# Mutating an antibody Fv against the PGDYG protein

The target was the PGDYG protein from Roseateles asaccharophilus.

Target sequence: MSGPPVPLRFRARAEAGFVLSPAQYPALRRVRKRPVEVMVEPVLRPLQLQTPEGPLQLLPGDVILDDGDGRRWGMSRAQLMRRYDCLDPSGQRWRSRPLQAQALQPAQAFEVQLFLHQSALLQGQPDDWLLDYGDGSLGVVAGDVFALSYEILEESV

Starting Fv, numbered sequentially along each chain: VH: QVQLQQSAAELARPGASVKMSCKASGYDVTSNSMHWVKQRPGQGLEWIGYIDIVEGDAEYNQNFKDKTTLTADKSSSTAYMQLNSLTSEDSAVYYCARFRYRYGLDYWGQGTLVTVSA VL: DIVLTQSPASLAVSLGQRATISCRASESVILFDISKMNWFQQTPGQPPKLLIYGASNLYSGVPARFSGSGSGTDFSLNIHPMEEDDTAMYFCQQSRNTPVTFGGGTKLEIK

Folding the sequences together gives this model.
């Protein structure tokens, strides 16, 4: 093949569980989400949310999260309720739960194919982190956001 | 086992202040806001507001904004409510309750009776 | 503020019969296609206890003789069959908007 190398690509799955195997990716790290407060807005009509990692298609029933620092992203309502606790009765203020995930910093450009939005292909830069949430979903988190949002866990052998 | 243990009944004079507590145990208090509700004898229930025990941020029913102050101590999992400038209209039972998005106010403390008399 | 109007204010029902309590909201309490309407029971000297959440969902540990129905603005709590332990005050409560509001209550007694 005389073309450029195939980019590093990861694919989310419909089935629950971790997508990435430590045997295949020995550089995987266990991480815990730090408490982050967000404002949540419901998606009432189909829309496309522009993110630094690429466009994300959102459907009615999904949500948009806003961290108050100009960062916005989307997820399903089921993902919101799994990953966040609601603080106010009107459903606008939420705080992340300290759930554990797996994370990989590939140190090169990479792509992530989302399952629920098959046209959504996220772009990761060399300093970005690939997050494996353990529910079949994957995400891309910028390196500076990862440092603020996640704690790397250590285990004794 | 979830518990919301409220402080003992208060007897106070008009113009005084009282501060009551609600100590949470048996669940992760960082996952839920703590709400306060007033019930006067023979009257309905009035929502006072809530506090986020983690950050100490509170939101108030406008009718109680000048009457009440909500605070919290994260390390002891305890929420506090202070009532200021007491009048006979403040004589009531005051409940704390945890909020969960799916269920609403699904667990309540036993209540603190406040009696204001000259 | 969303005003909740309960009716009747008082109700006496024979053992084994059906009790029905109504709650009307001054505006829709729907959020994400879910009615944010809850029902509580309160016996004298006790805090309120959650019976029904989301208009029709039975809270854990609540007997199946309790049921809720309705959507938007008009809601009902049903108790069938009526038992002695059901003598209490009953309140509807909305959490669609702050301030959170409660209905005026219905006193339910054995006839």
């Amino acid at each position: 093949m005389s073309g450029p190398p195939v980019p590093l690509r990861f694919r989310a799955r419909a089935e629950a569980g971790f997508v990435l195997s430590p045997a295949q990716y020995p550089a995987l790290r266990r991480v815990r989400k730090r408490p982050v407060e967000v404002m949540v807005e419901p998606v009432l009509r189909p829309l496309q949310l522009q993110t630094p990692e690429g466009p994300l298609q959102l459907l009615p029933g999904d949500v948009i999260l806003d961290d108050g620092d100009g960062r916005r992203w989307g997820m399903s309502r089921a993902q919101l309720m799994r990953r966040y606790d609601c603080l106010d009765p009107s459903g606008q203020r939420w705080r992340s739960r300290p759930l554990q995930a797996q994370a990989l910093q590939p140190a090169q450009a990479f792509e992530v194919q989302l399952f629920l939005h098959q046209s959504a292909l996220l772009q990761g830069q060399p300093d970005d982190w690939l997050l494996d949430y353990g529910d079949g979903s994957l995400g891309v988190v910028a390196g500076d956001v990862f440092a603020l949002s996640y704690e790397i866990l250590e285990e004794s052998v | 086992q979830v518990q919301l243990q409220q402080s003992a009944a208060e007897l106070a004079r008009p113009g005084a202040s009282v501060k009551m507590s609600c100590k949470a145990s048996g669940y992760d208090v960082t996952s839920n806001s703590m709400h306060w509700v007033k019930q006067r004898p023979g009257q309905g229930l009035e929502w006072i507001g809530y506090i986020d025990i983690v950050e100490g941020d509170a939101e108030y029913n406008q009718n109680f904004k000048d009457k009440t102050t909500l605070t919290a101590d994260k390390s002891s999992s305890t929420a506090y409510m202070q009532l200021n400038s007491l009048t006979s209209e403040d004589s009531a039972v005051y409940y704390c309750a945890r909020f969960r998005y799916r269920y609403g106010l699904d667990y309540w403390g036993q209540g603190t009776l406040v009696t204001v008399s000259a | 503020d969303i005003v909740l109007t309960q009716s009747p204010a008082s109700l006496a029902v024979s053992l084994g019969q059906r009790a029905t309590i109504s709650c009307r909201a001054s505006e829709s309490v729907i959020l994400f296609d879910i009615s944010k309407m809850n029902w509580f029971q309160q016996t004298p000297g006790q805090p309120p206890k959650l019976l029904i959440y989301g208009a029709s969902n039975l809270y854990s540990g609540v007997p199946a003789r309790f049921s809720g129905s309705g959507s938007g603005t008009d809601f009902s709590l049903n108790i069938h069959p009526m038992e002695e332990d059901d003598t209490a005050m009953y309140f509807c409560q909305q959490s669609r908007n702050t301030p959170v509001t409660f209905g005026g209550g219905t006193k339910l007694e054995i006839k």

Every structure and binding outcome reported here came from computation, not experiment.

## Step 1. Light F32→W and light I34→T

In CDR-L1, light F32 rested against target P42 and R77, while light I34 only grazed R77. The double mutant ranked higher than the starting design and became the best design so far.

Light W32 kept both contacts and also reached target V63 and L80. Light T34 made no lasting contact, and light D33 gained a salt bridge to target R77. The larger indole plausibly covered this hydrophobic patch better, though neither mutation was tried alone.

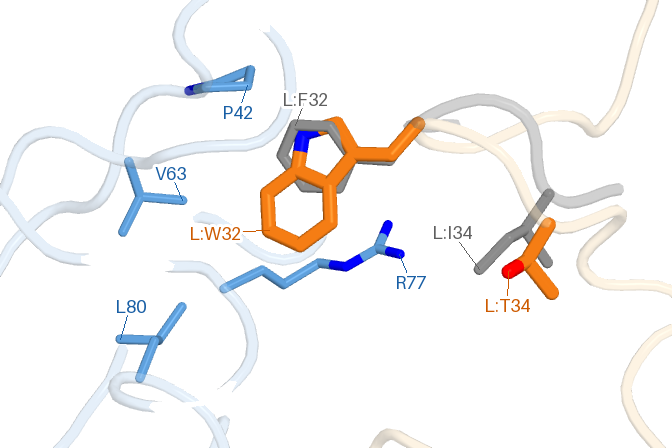
Light F32→W and I34→T beside target P42, V63, R77 and L80, with old side chains in gray, new ones in orange and target residues in blue. The close-ups each come from a single predicted structure, whose polar contacts are dashed; some don't hold up in repeat predictions, and the text doesn't count them.

## Step 2. Heavy F99→Y

Heavy F99, in CDR-H3, lay against target C86, D88 and P89. The calculation disfavored tyrosine here, so phenylalanine stayed.

Heavy Y99 held D88 and P89 but lost C86, while light T34 picked up a hydrogen bond to target R77. The added hydroxyl may have fitted poorly against this loop.

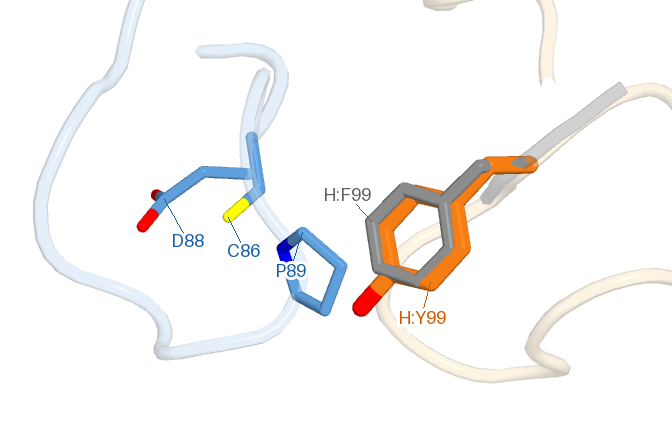
Heavy F99→Y with target C86, D88 and P89.

## Step 3. Heavy S31→A, heavy Y50→F and light R96→L

Heavy S31, in CDR-H1, touched and hydrogen-bonded to target D85. Heavy Y50, in CDR-H2, covered target L87, D88 and P89 and hydrogen-bonded to R93. Light R96, in CDR-L3, brushed target P89 and S90. This combination ranked far lower and was dropped.

No reliable complex was predicted. Removing two hydrogen-bonding hydroxyls was a possible cause, but the three mutations could not be separated.

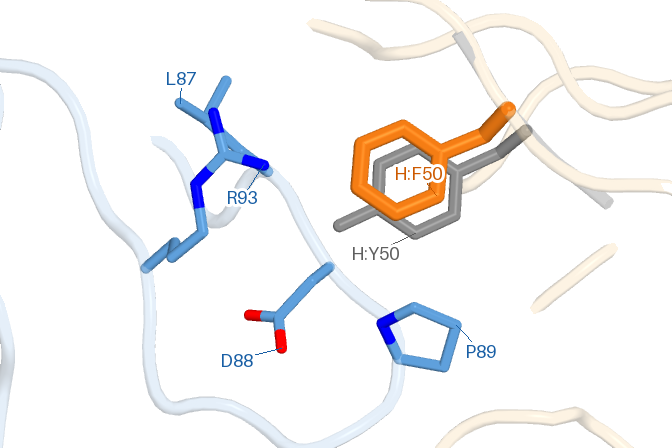
Heavy Y50→F with target L87, D88, P89 and R93.

## Step 4. Light R96→K

Light R96 had only marginal contact with target P89 and S90. With lysine the ranking was essentially unchanged, and arginine was retained.

Light K96 skimmed the same residues, and heavy S31 lost its packing on target D85. Exchanging two long, positive side chains probably mattered little at the rim of the interface.

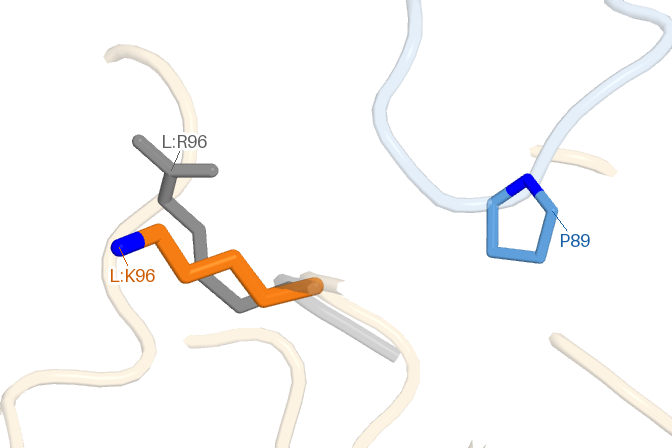
Light R96→K near target P89.

## Step 5. Heavy S31→F and light D33→S

Heavy S31 hydrogen-bonded to target D85, and light D33 paired with target R77. The variant ranked lower and was set aside.

Heavy F31 spread over target D85, R97 and P98 without the hydrogen bond, and light S33 had no persistent contact. Light W32 gained a backbone hydrogen bond to R77. These gains apparently did not repay the two lost polar interactions.

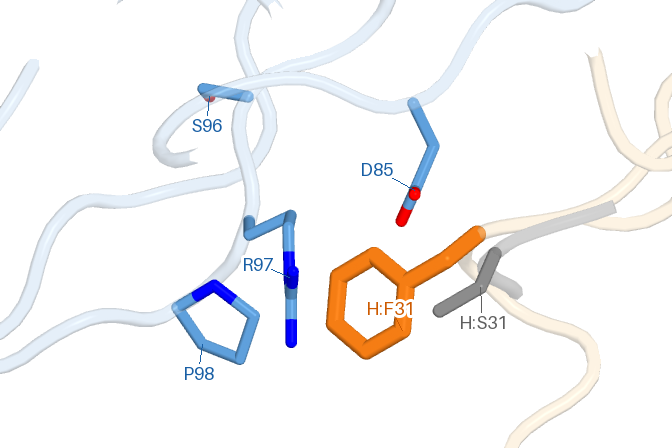
Heavy S31→F with target D85, S96, R97 and P98.

## Step 6. Heavy V54→A

Heavy V54, in CDR-H2, leaned on target R95. The calculation rated alanine about equal, leaving the best design so far unchanged.

Heavy A54 hardly reached R95, and heavy S31 again lost its packing on target D85. The valine contact therefore seemed to contribute little.

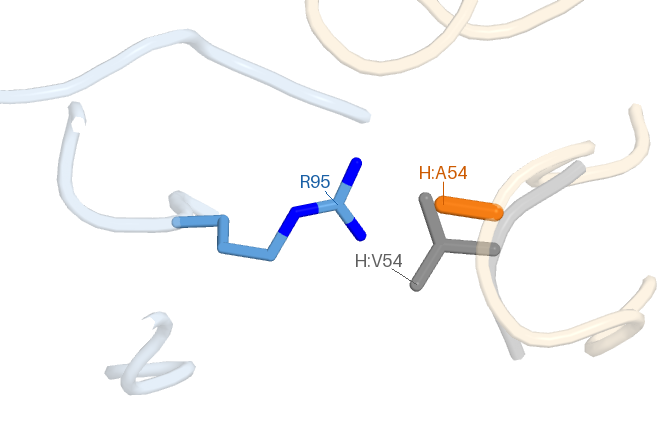
Heavy V54→A beside target R95.

## Step 7. Light D33→N

Light D33 formed a salt bridge with R77, on a target helix. Its amide counterpart was disfavored by the calculation and was not kept.

Light N33 found no stable partner. Asparagine is close to aspartate in size but neutral, which suggested that the charge was what mattered.

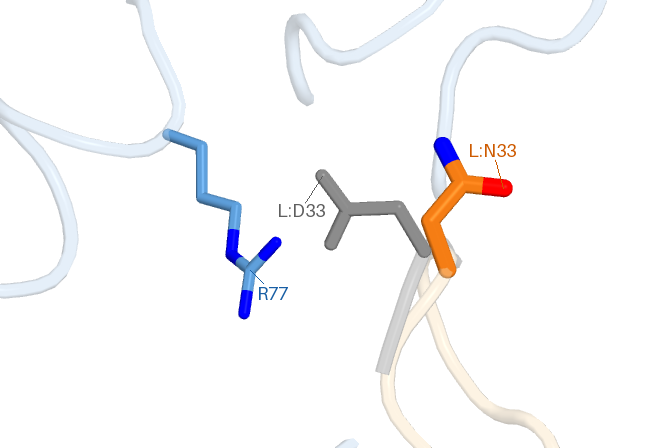
Light D33→N beside target R77.

## Step 8. Heavy V54→G and heavy Y101→F

Heavy V54 touched target R95, and heavy Y101, in CDR-H3, nestled among target M81, C86, G91 and W94. The calculation favored the pair, and both were carried forward.

Heavy F101 kept the same neighbors, heavy G54 only grazed R95, and heavy F99 lost contact with C86. The contacts did not explain the gain. A ring without a hydroxyl may have suited the largely nonpolar pocket, or glycine may have relaxed CDR-H2.

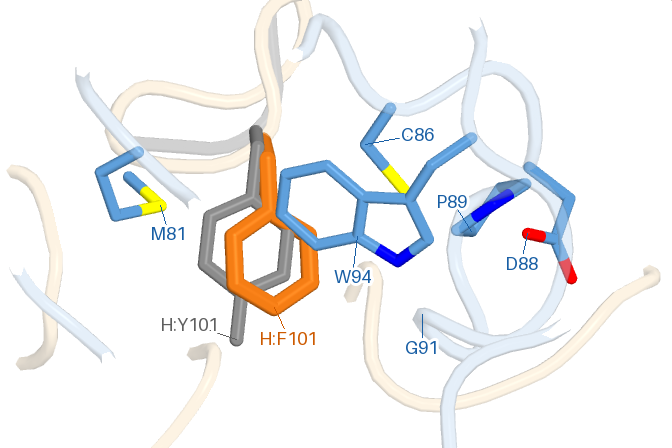
Heavy Y101→F with target M81, C86, D88, P89, G91 and W94.

## Step 9. Heavy S33→T

Heavy S33, in CDR-H1, hydrogen-bonded to the backbone of target L87. Threonine ranked higher and joined the best design so far.

Heavy T33 preserved the bond and also packed against L87. Its extra methyl group likely added nonpolar contact while leaving the hydroxyl in place.

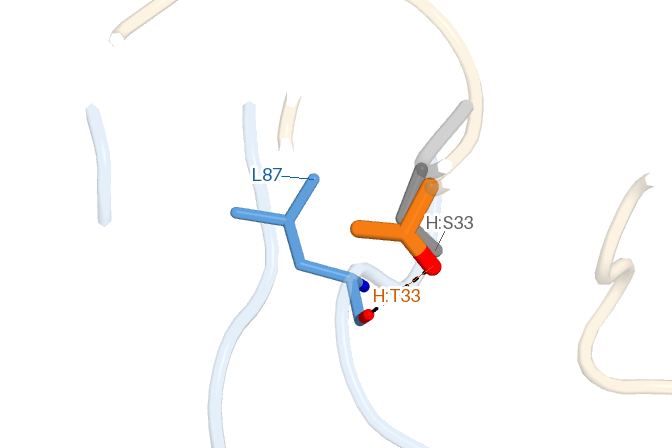
Heavy S33→T beside target L87.

## Step 10. Heavy F99→Y and light L31→F

In the best design so far, heavy F99 contacted target C86, D88 and P89, and light L31, in CDR-L1, sat against target S90. Together the mutations ranked lower, and neither was adopted.

Heavy Y99 again lost C86, and light F31 shifted to target G91. Packing also disappeared between heavy S31 and target D85, heavy F101 and target G91, and light W32 and target V40. Given step 2, tyrosine probably shared the blame, while the effect of light F31 remained unclear.

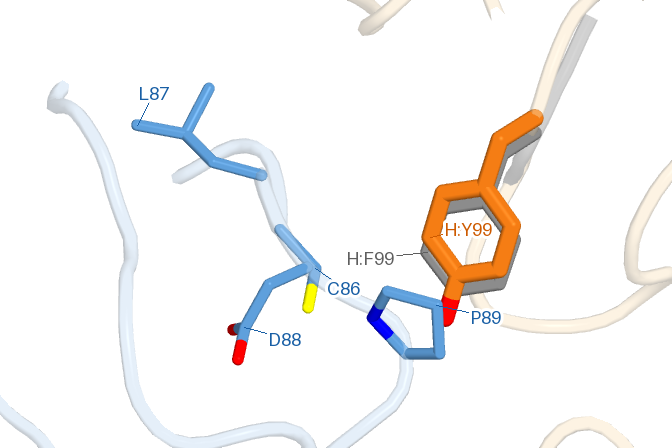
Heavy F99→Y with target C86, L87, D88 and P89.

## Step 11. Heavy S31→N, heavy E55→D and light P99→S

Heavy S31 hydrogen-bonded to target D85, heavy E55 in CDR-H2 scarcely touched target R95, and light P99 in CDR-L3 had no regular contact. The triple mutant was favored by the calculation and became the best design so far.

Heavy N31 kept the D85 bond, packed on R95 and hydrogen-bonded to the backbone of target S96. Heavy D55 formed a salt bridge with R95, despite lying near the like-charged target E37. Light S99 stayed off the target.

Elsewhere, heavy N32 settled against D85 and heavy Y50 bonded to target D88, while heavy D52 no longer lay close to E37. Less helpfully, heavy D28 approached the acidic D85, heavy T30 lost its backbone bond to R95, and light T98 left target P89. The richer polar network plausibly outweighed these costs, but no single mutation could be credited.

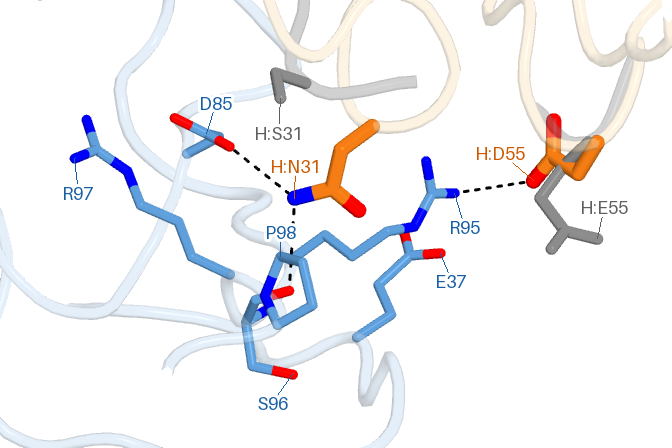
Heavy S31→N and E55→D with target E37, D85, R95, S96, R97 and P98.

## Step 12. Heavy D52→S and light L31→G

Heavy D52, in CDR-H2, made a salt bridge with target R95, and light L31 contacted target S90. The calculation strongly disfavored this variant, which was discarded.

Heavy S52 offered R95 only a hydrogen bond, and light G31 lost touch with the target. Heavy N31 and N32 lost their packing, and heavy Y50 its bond to target D88. New salt bridges from heavy D57 and E59 to target R93, and contact between light W32 and target G91, evidently did not compensate.

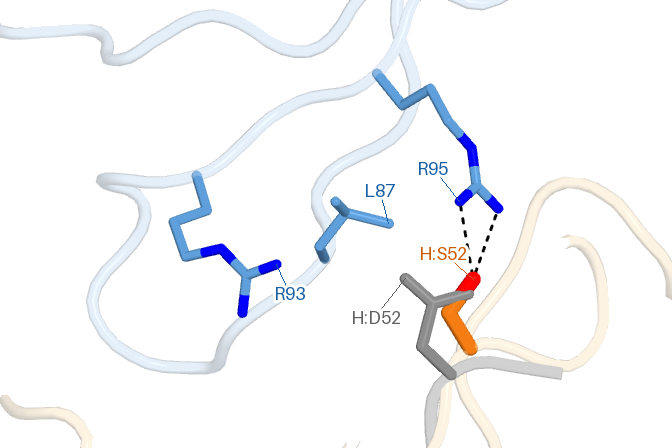
Heavy D52→S with target L87, R93 and R95.

## Step 13. Heavy D52→N

This step changed only heavy D52, a salt-bridge partner of target R95. Asparagine ranked lower, so aspartate remained.

Heavy N52 made a hydrogen bond in place of the bridge. Heavy T30 regained its backbone bond to R95, heavy D57 paired with target R93, and heavy N31 replaced N32 in packing on target D85. As with serine, the missing charge was the likely cost.

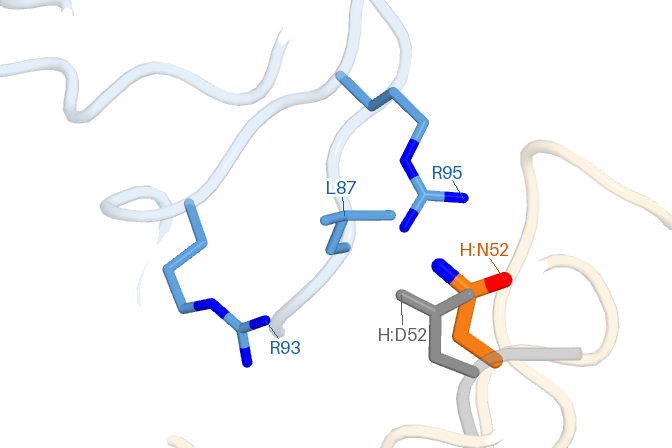
Heavy D52→N with target L87, R93 and R95.

## Step 14. Heavy F101→M and light L31→N

Heavy F101 occupied the pocket of target M81, C86, G91 and W94, while light L31 touched target S90. The ranking fell sharply, and both original residues stayed.

The prediction gave no trustworthy binding mode. Flexible methionine may have filled the pocket less well than a flat ring, although the loss of leucine could also have been responsible.

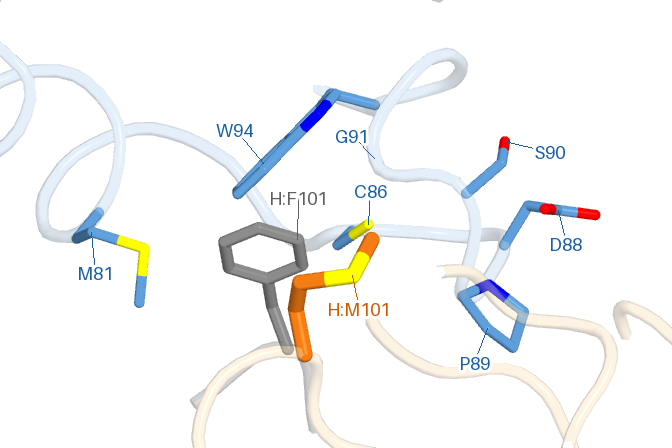
Heavy F101→M, laid onto the earlier design's pose, with target M81, C86, D88, P89, S90, G91 and W94.

## Step 15. Heavy D52→E and light D33→G

Heavy D52 and light D33 formed salt bridges with target R95 and R77, respectively. The variant ranked far lower and was not carried forward.

Its placement on the target was too uncertain to read contacts. Glycine removed a charge that step 7 had suggested was useful, and the longer glutamate may have been misaligned with R95, but its own effect was unresolved.

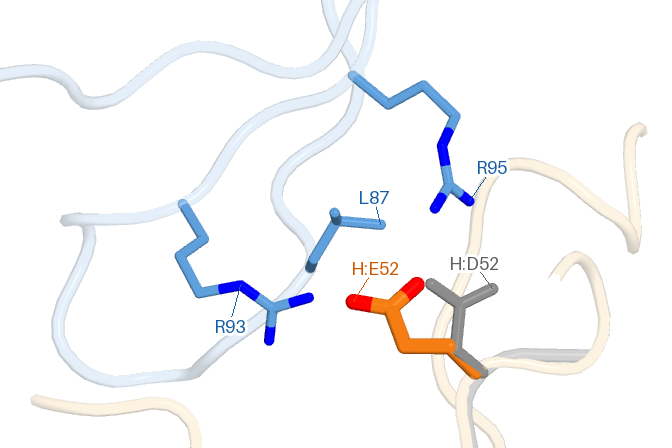
Heavy D52→E, laid onto the earlier design's pose, with target L87, R93 and R95.

## The final design and what the target wants

The best design overall came from step 11. It ranked far higher than the start and had a confidently predicted interface. It carried heavy S31→N, S33→T, V54→G, E55→D and Y101→F, with light F32→W, I34→T and P99→S.

Final sequence: VH: QVQLQQSAAELARPGASVKMSCKASGYDVTNNTMHWVKQRPGQGLEWIGYIDIGDGDAEYNQNFKDKTTLTADKSSSTAYMQLNSLTSEDSAVYYCARFRFRYGLDYWGQGTLVTVSA VL: DIVLTQSPASLAVSLGQRATISCRASESVILWDTSKMNWFQQTPGQPPKLLIYGASNLYSGVPARFSGSGSGTDFSLNIHPMEEDDTAMYFCQQSRNTSVTFGGGTKLEIK

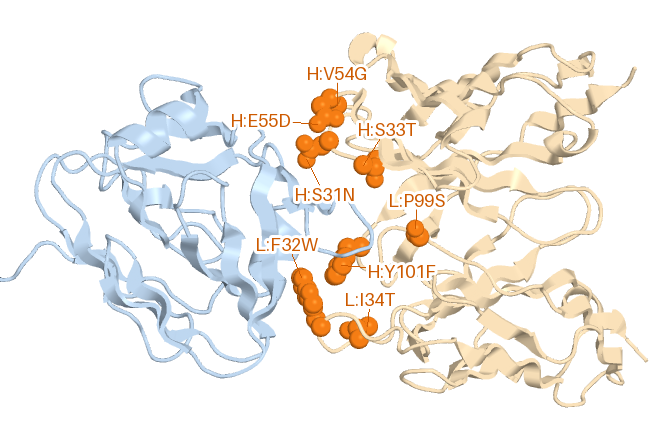
The final complex, with the target in pale blue, the binder in pale orange and side chains that differ from the start as orange spheres.

The predictions favored aromatic rings on the nonpolar surfaces: light W32 over target V40, P42, V63, R77 and L80, heavy F101 by target M81 and W94, and heavy F99 along target C86, D88 and P89. Heavy H35, heavy Y50 and light V100 also surrounded P89.

Opposite the target's arginines they favored aspartates, with light D33 facing R77 and heavy D52 and D55 facing R95. Neutral polar groups suited the stretch between: heavy N31 at target D85 and S96, heavy T33 at target L87, and heavy Y50 at target D88 and R93. Light 96 tolerated lysine, and heavy 54 tolerated smaller residues.

The clearest changes to avoid, by these predictions, were neutralizing light D33 or heavy D52 and adding a hydroxyl to heavy F99. Variants that lost the hydrogen bonds at heavy 31 or 50, the ring at heavy 101 or the leucine at light 31 also ranked lower, but those changes were only tried in combination.